The target is a FeoA domain protein from Coriobacteriales: MEVAMNRLVSESASPATSPVGAQLPLNLVHEGETVHVLKLHGDKATRQHLIELGFVEGSQIKVITHSASGVIVNIKGANLGIDSNMARRITTY

The starting binder is a nanobody: QVQLVETGGGLVQPGGSLRLSCTASGFTISDYYMNWVRQAPGKGLEWLSSIDPEDGDTTYADSVKGRFTISRDNAKNTLYLQMNSLQPDDTAVYFCAREGYDEPGSSGTYWGQGTQVTVSS

Predicted starting complex, target first:
Amino acid sequence: MEVAMNRLVSESASPATSPVGAQLPLNLVHEGETVHVLKLHGDKATRQHLIELGFVEGSQIKVITHSASGVIVNIKGANLGIDSNMARRITTY
Amino acid sequence: QVQLVETGGGLVQPGGSLRLSCTASGFTISDYYMNWVRQAPGKGLEWLSSIDPEDGDTTYADSVKGRFTISRDNAKNTLYLQMNSLQPDDTAVYFCAREGYDEPGSSGTYWGQGTQVTVSS
Repeated sequence: MEVAMNRLVSESASPATSPVGAQLPLNLVHEGETVHVLKLHGDKATRQHLIELGFVEGSQIKVITHSASGVIVNIKGANLGIDSNMARRITTY
Repeated sequence: QVQLVETGGGLVQPGGSLRLSCTASGFTISDYYMNWVRQAPGKGLEWLSSIDPEDGDTTYADSVKGRFTISRDNAKNTLYLQMNSLQPDDTAVYFCAREGYDEPGSSGTYWGQGTQVTVSS
């Protein structure tokens, strides 16, 4: 963990030290991290369902914990359990 | 202890191919979603591909679909990424990552140290 973060910091010597954040599905985001919704994937019904749960582009997500079936996040001040298949449809930054 | 070690990176000309390997220890690779993720110079992490432990189904980011193939060899506990038709924009450090829950207090996602791929003429 620390090695990966240090590696990222040590590579920051270039002019592009701050630009693009991670582009990861929500299920890959480390416990305790705060990210934002970049893009939703899936058919229209799936995307609408995610929007209704609070996953609107730019919305802040804090990853509370991972579980065997998915991930628990805080979004819009509420803790919400998202199964792994749904979490993969939410790309974050 | 969970450990992932990537190998197989290097310098390749545009249009070339490479196969990356990720050897896992401390867990059985076929029990978890396994992923390839890359980080280009000055960019954030970009997810590339996953393999589902349940049925072996594979998924890909649009940027690599048709050019990259994820696979695994369960006997060697090793994940692979076959990369074809490489272009300069594919230059990055490539990581393998294991999703998932282990036990209370777990961080969730485990990462290897990465292997550098450079596509240049």

Residues are numbered sequentially along each chain, not by an antibody scheme. None of these binders has been made or tested, and all structures and binding effects are predictions.

At the site, the binder's framework residues Gly44, Leu45 and Trp47 form backbone hydrogen bonds with target Val20 and Gln23, while framework side chains cover target Leu24 and Pro25. In CDR1, Tyr33 rests against target Arg88 and Asn35 against target Leu28. In CDR3, Glu99 meets the target's helical residues Asn27, Leu28 and Arg88, Tyr101 lies along target His66, Ser67 and Ala68, and Ser107 hydrogen-bonds to target His30.

The first trial puts tryptophan in place of the binder's Glu99. By the model's reckoning, this variant binds more weakly than the starting design. Glutamate offers a hydrogen bond to target Asn27 and a salt bridge to target Arg88. The bulky, neutral indole cannot pair charges, and no reliable binding arrangement emerges.

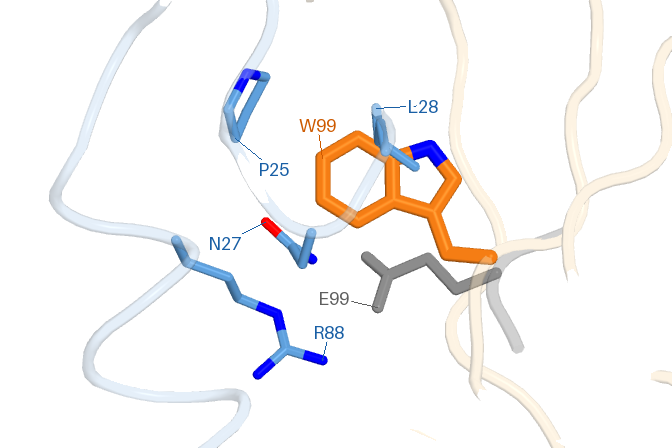
Tryptophan (new side chain, orange) in place of Glu99 (old, gray), overlaid on the earlier pose beside target Asn27, Leu28 and Arg88 (blue). These views use one predicted model apiece and draw its polar contacts as dashes; some don't hold up in repeat predictions, and the text doesn't count them.

Carrying isoleucine in place of Tyr101, the binder is expected to attach less firmly. The tyrosine ring spans target His66 to Ala68, a surface that a branched side chain may fit poorly, although the variant's placement is too uncertain to tell.

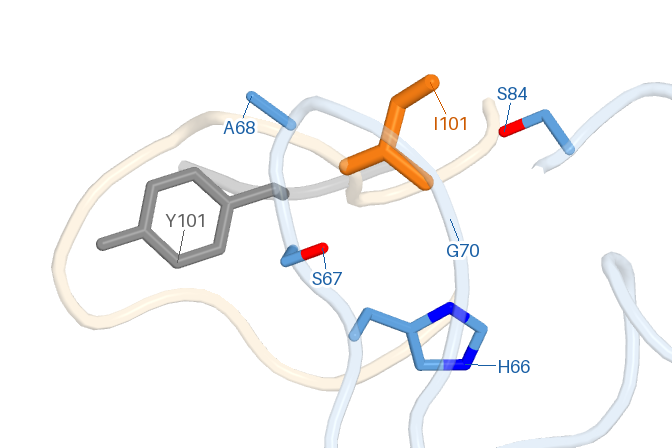
Isoleucine in place of Tyr101, overlaid near target His66, Ser67 and Ala68.

The next trial combines tryptophan in place of Tyr33, histidine in place of Asn35, and serines in place of Tyr101 and Asp102. Predicted affinity turns out much higher, and this variant becomes the current lead. Trp33 and His35 keep their predecessors' target partners, Arg88 and Leu28, perhaps covering them better with their larger side chains. Neither serine holds a steady contact, Glu99 leaves target Leu28, and Ser107 loses its hydrogen bond. No single mutation can be credited.

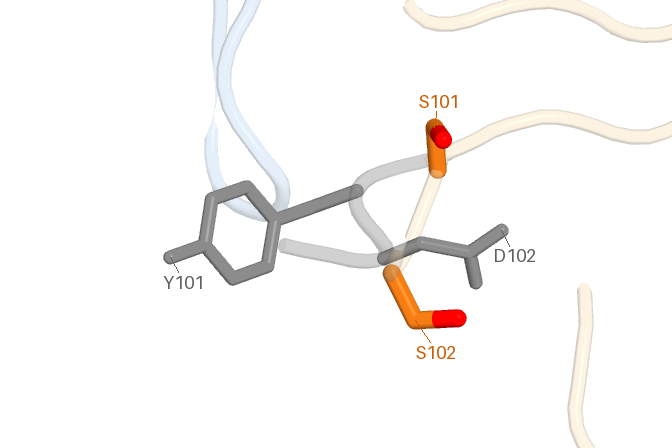
Serines in place of Tyr101 and Asp102, with the old binder overlaid on the new pose.

The model says asparagine in place of Glu99 greatly weakens the interface. Glutamate's links to target Asn27 and Arg88 give way to an ill-defined complex. Asparagine can still form hydrogen bonds, so the missing charge or reach probably matters.

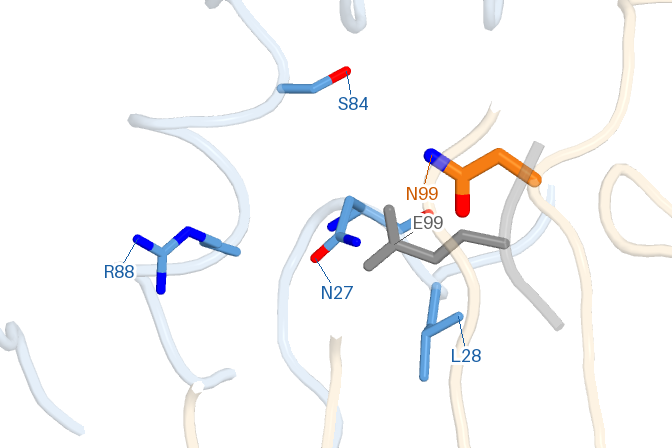
Asparagine in place of Glu99, near target Asn27 and Arg88.

Applied to the current lead, methionine in place of Trp33 is predicted to be highly detrimental. The variant cannot be placed reliably. A flat aromatic ring plausibly suits the guanidinium group of target Arg88 better than a flexible thioether does.

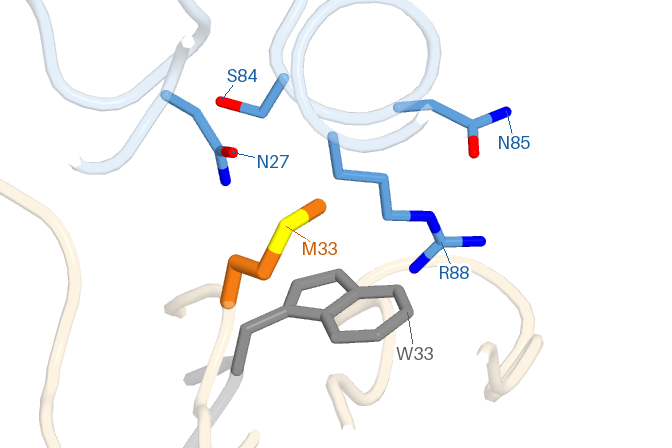
Methionine in place of Trp33, near target Ser84, Asn85 and Arg88.

Another trial puts tyrosine in place of Trp33, aspartate in place of His35, histidine in place of Gly108 and phenylalanine in place of Thr109. The model judges this a far weaker binder, with no dependable orientation. A charge beside the nonpolar target Leu28 may be costly, as may bulk where the old CDR3 residues only graze target His66, Asn27 and Leu28.

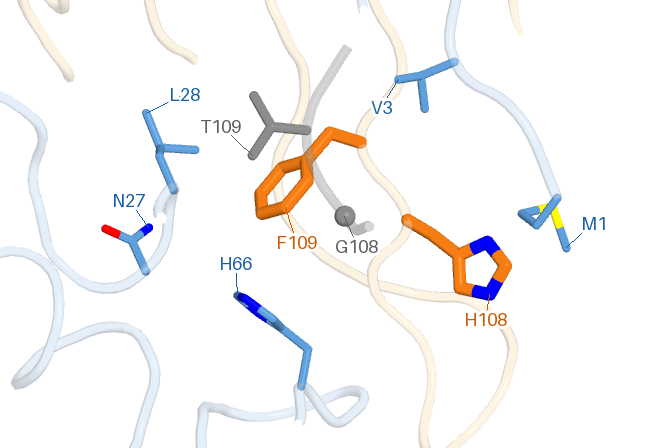
Histidine and phenylalanine in place of Gly108 and Thr109, near target Asn27, Leu28 and His66.

With leucine in place of Tyr110, the binder is expected to hold much less firmly. Neither residue steadily touches the target, so contacts do not explain the loss. The binder shifts, which may mean that tyrosine supports the shape of CDR3.

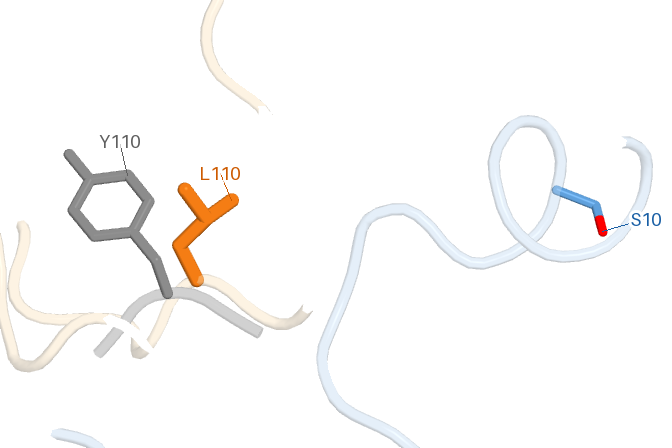
Leucine in place of Tyr110, with target Ser10.

Computed affinity with proline in place of Thr109 comes out higher, making this the current lead. Where threonine only brushes target Asn27 and Leu28, proline nestles against target Leu28 and His66. The binder repositions, and its Ser102 gains a backbone hydrogen bond with target Ala68. The ring probably supplies nonpolar surface while stiffening the loop.

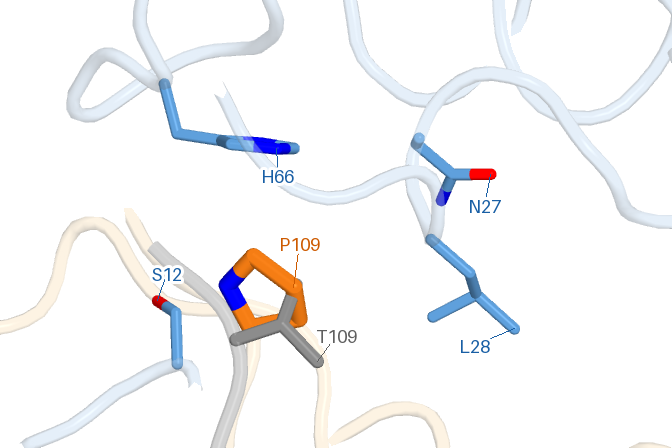
Proline in place of Thr109, near target Asn27, Leu28 and His66.

Next come tyrosine in place of Trp33, alanine in place of Ser101, leucine in place of Ser102 and asparagine in place of Tyr110. Together they weaken the modelled interface. Tyr33 adds a hydrogen bond to target Arg88, but Leu102 loses serine's backbone bond and packing with target Ala68, which may outweigh it. Ala101 makes only glancing contact, and Asn110 nothing steady.

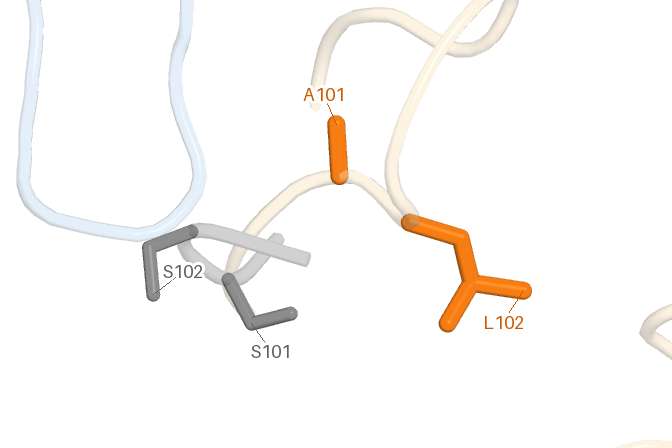
Alanine and leucine in place of Ser101 and Ser102, with the old binder overlaid on the new pose.

Applied together, alanine in place of Ser101, arginine in place of Gly108, and leucines in place of Pro109 and Tyr110 are predicted to harm binding severely. No clear complex emerges. Proline's fit against target Leu28 and His66 is given up, and Leu110 has already proved costly alone.

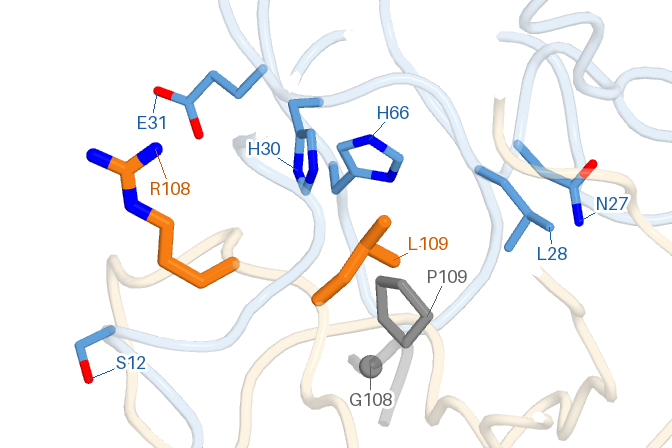
Arginine and leucine in place of Gly108 and Pro109, near target Leu28, Glu31 and His66.

With glutamate in place of Trp33 and histidine in place of Ser107, the model reckons the binder far weaker than the current lead. The old residues lie against target Arg88 and target His66 and Ser67, respectively, while the new ones cannot be located with confidence. Offering the arginine an opposite charge is apparently not enough here.

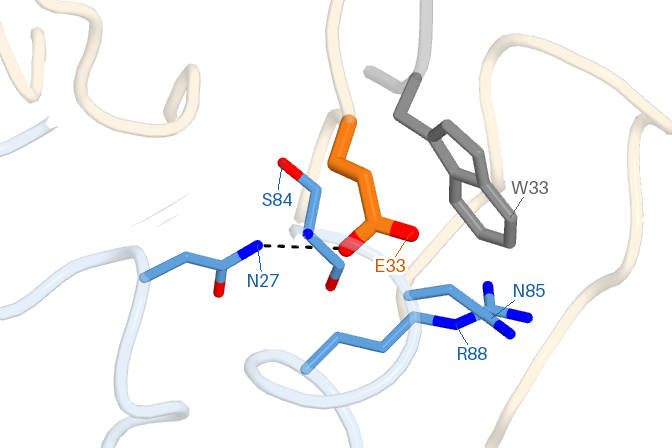
Glutamate in place of Trp33, near target Ser84, Asn85 and Arg88.

Carrying methionine in place of Ser107 and asparagine in place of Gly108, the binder is predicted to attach more firmly, and it becomes the current lead. Met107 retains contact with target His66 and Ser67 and also reaches Ala68, while Asn108 only skims target Glu31 and His66. The longer side chain may repay the accompanying loss of Ser102's backbone bond, though neither mutation is tried alone.

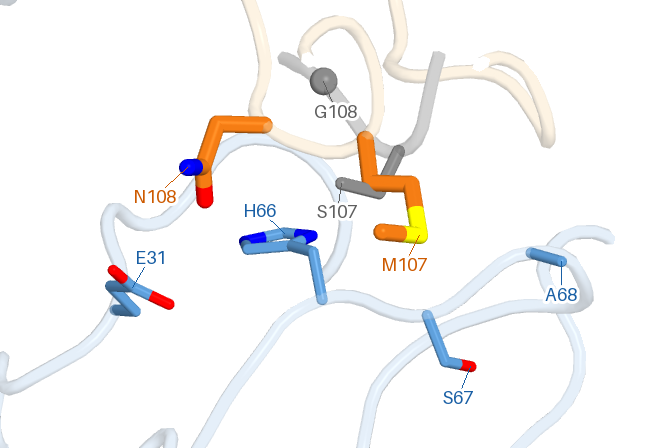
Methionine and asparagine in place of Ser107 and Gly108, near target Glu31, His66, Ser67 and Ala68.

Tryptophan in place of Glu99 returns in this new setting, and predicted affinity turns out much lower. Glutamate here both leans on and pairs with target Arg88 while bonding to target Asn27. Without it, the binder again finds no convincing position.

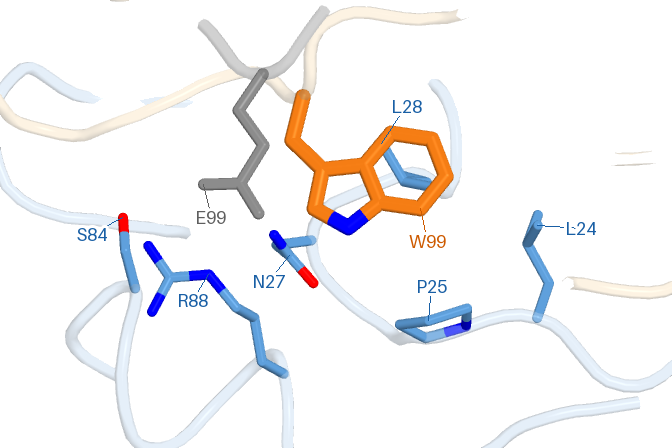
Tryptophan in place of Glu99, overlaid near target Asn27, Leu28 and Arg88.

A further trial puts phenylalanines in place of Trp33 and Glu99, glycine in place of Asn108 and aspartate in place of Pro109. The model says this sharply weakens the interface, leaving its geometry unresolved. Losing the salt bridge and bringing charge toward target Leu28 are both plausible causes.

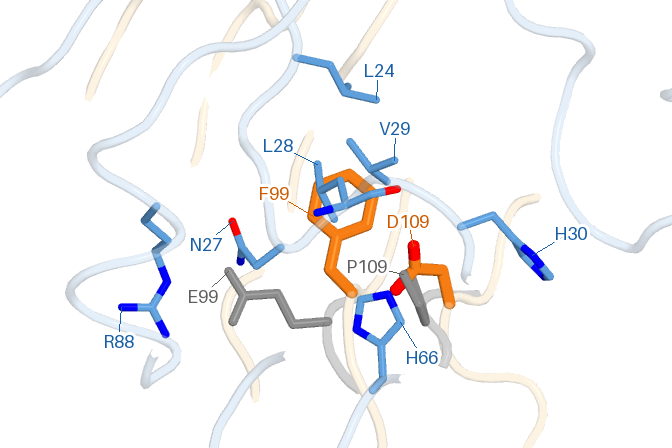
Phenylalanine and aspartate in place of Glu99 and Pro109, overlaid near target Asn27, Leu28, His66 and Arg88.

On its own, tyrosine in place of Glu99 is predicted to be very damaging to binding. No trustworthy pose results, suggesting that a phenolic hydroxyl cannot stand in for the carboxylate between target Asn27 and Arg88.

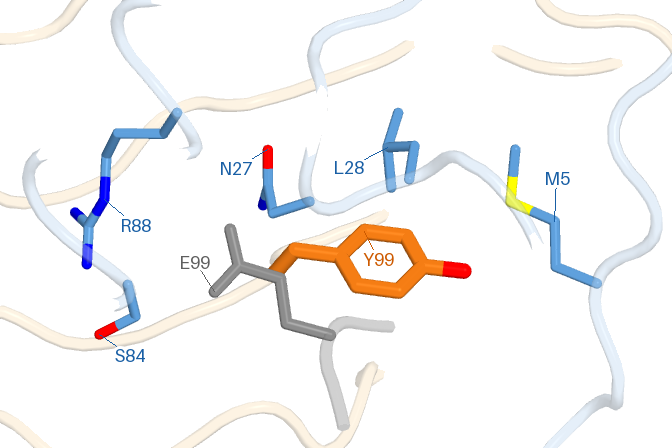
Tyrosine in place of Glu99, near target Asn27 and Arg88.

The next variant has glycine in place of Trp33, methionine in place of Ser101, arginine in place of Ser102 and glutamine in place of Pro109. By the model's estimate, it is a weaker binder than the current lead. In a shifted pose, Arg102 and Gln109 hydrogen-bond to the backbones of target Ala68 and Leu28, respectively, and the binder's His35 reaches target Pro25 and Arg88. However, Gly33 scarcely meets that arginine, Glu99 no longer packs against it, and Met107 leaves target Ser67. The new bonds seem not to repay the lost packing.

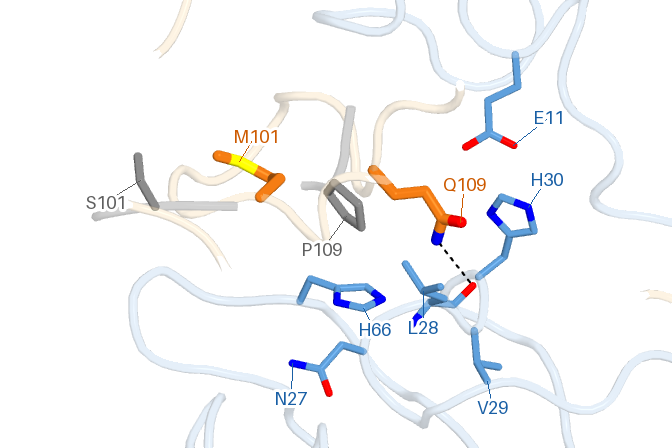
Methionine and glutamine in place of Ser101 and Pro109, with target Leu28, His30 and His66.

Carrying aspartate in place of Trp33, tyrosine in place of Glu99, tryptophan in place of Ser101 and glutamine in place of Pro109, the binder is expected to attach far less firmly. Its placement becomes uncertain, perhaps because both partners of target Arg88 are replaced.

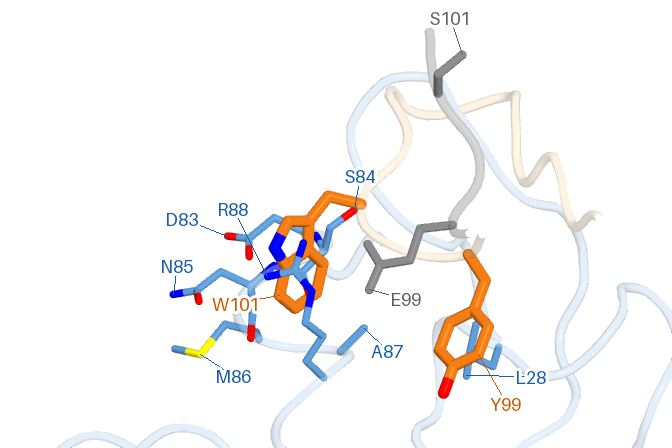
Tyrosine and tryptophan in place of Glu99 and Ser101, overlaid near target Leu28, Ser84 and Arg88.

With tyrosine in place of Trp33, phenylalanine in place of Ala97, glutamine in place of Ser102 and arginine in place of Asn108, computed affinity falls steeply. The mutations alter residues touching target Arg88 and Ala68 and enlarge one with no steady contact, but without a reliable structure the cause remains open.

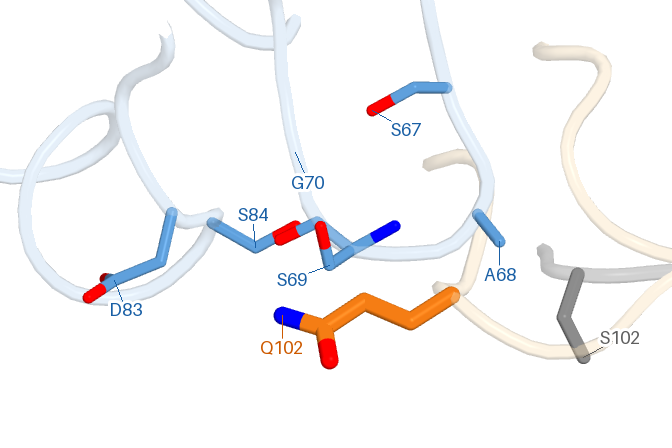
Glutamine in place of Ser102, overlaid near target Ser67, Ala68 and Ser69.

The best design overall carries Trp33, His35, Ser101, Ser102, Met107, Asn108 and Pro109. It has a confidently modelled interface and is predicted to bind far better than the starting nanobody. Its sequence is: QVQLVETGGGLVQPGGSLRLSCTASGFTISDYWMHWVRQAPGKGLEWLSSIDPEDGDTTYADSVKGRFTISRDNAKNTLYLQMNSLQPDDTAVYFCAREGSSEPGSMNPYWGQGTQVTVSS

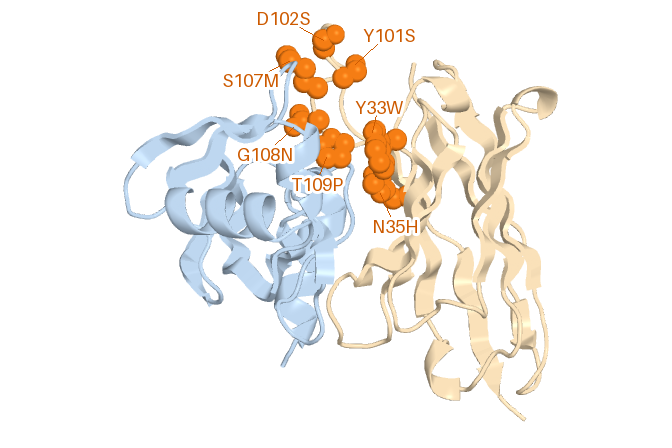
The whole final complex, with the target pale blue, the binder pale orange and the mutated side chains as orange spheres.

The predictions favor a binder that holds target Arg88 with two residues: glutamate at position 99, which also bonds to target Asn27, and a broad aromatic ring at 33. They favor proline at 109 against target Leu28 and His66. With less certainty, because these arrive alongside other mutations, they favor histidine at 35 against target Leu28, serine at 102 beside target Ala68, and methionine at 107 along target His66 to Ala68. The unchanged framework supplies the rest, through backbone bonds at positions 44, 45 and 47 and nonpolar packing around target Pro15, Leu24 and Pro25.

The same predictions argue against neutral or aromatic replacements for the binder's Glu99, against giving up the ring at 33, and against treating its Tyr110 as dispensable merely because it makes no steady contact with the target.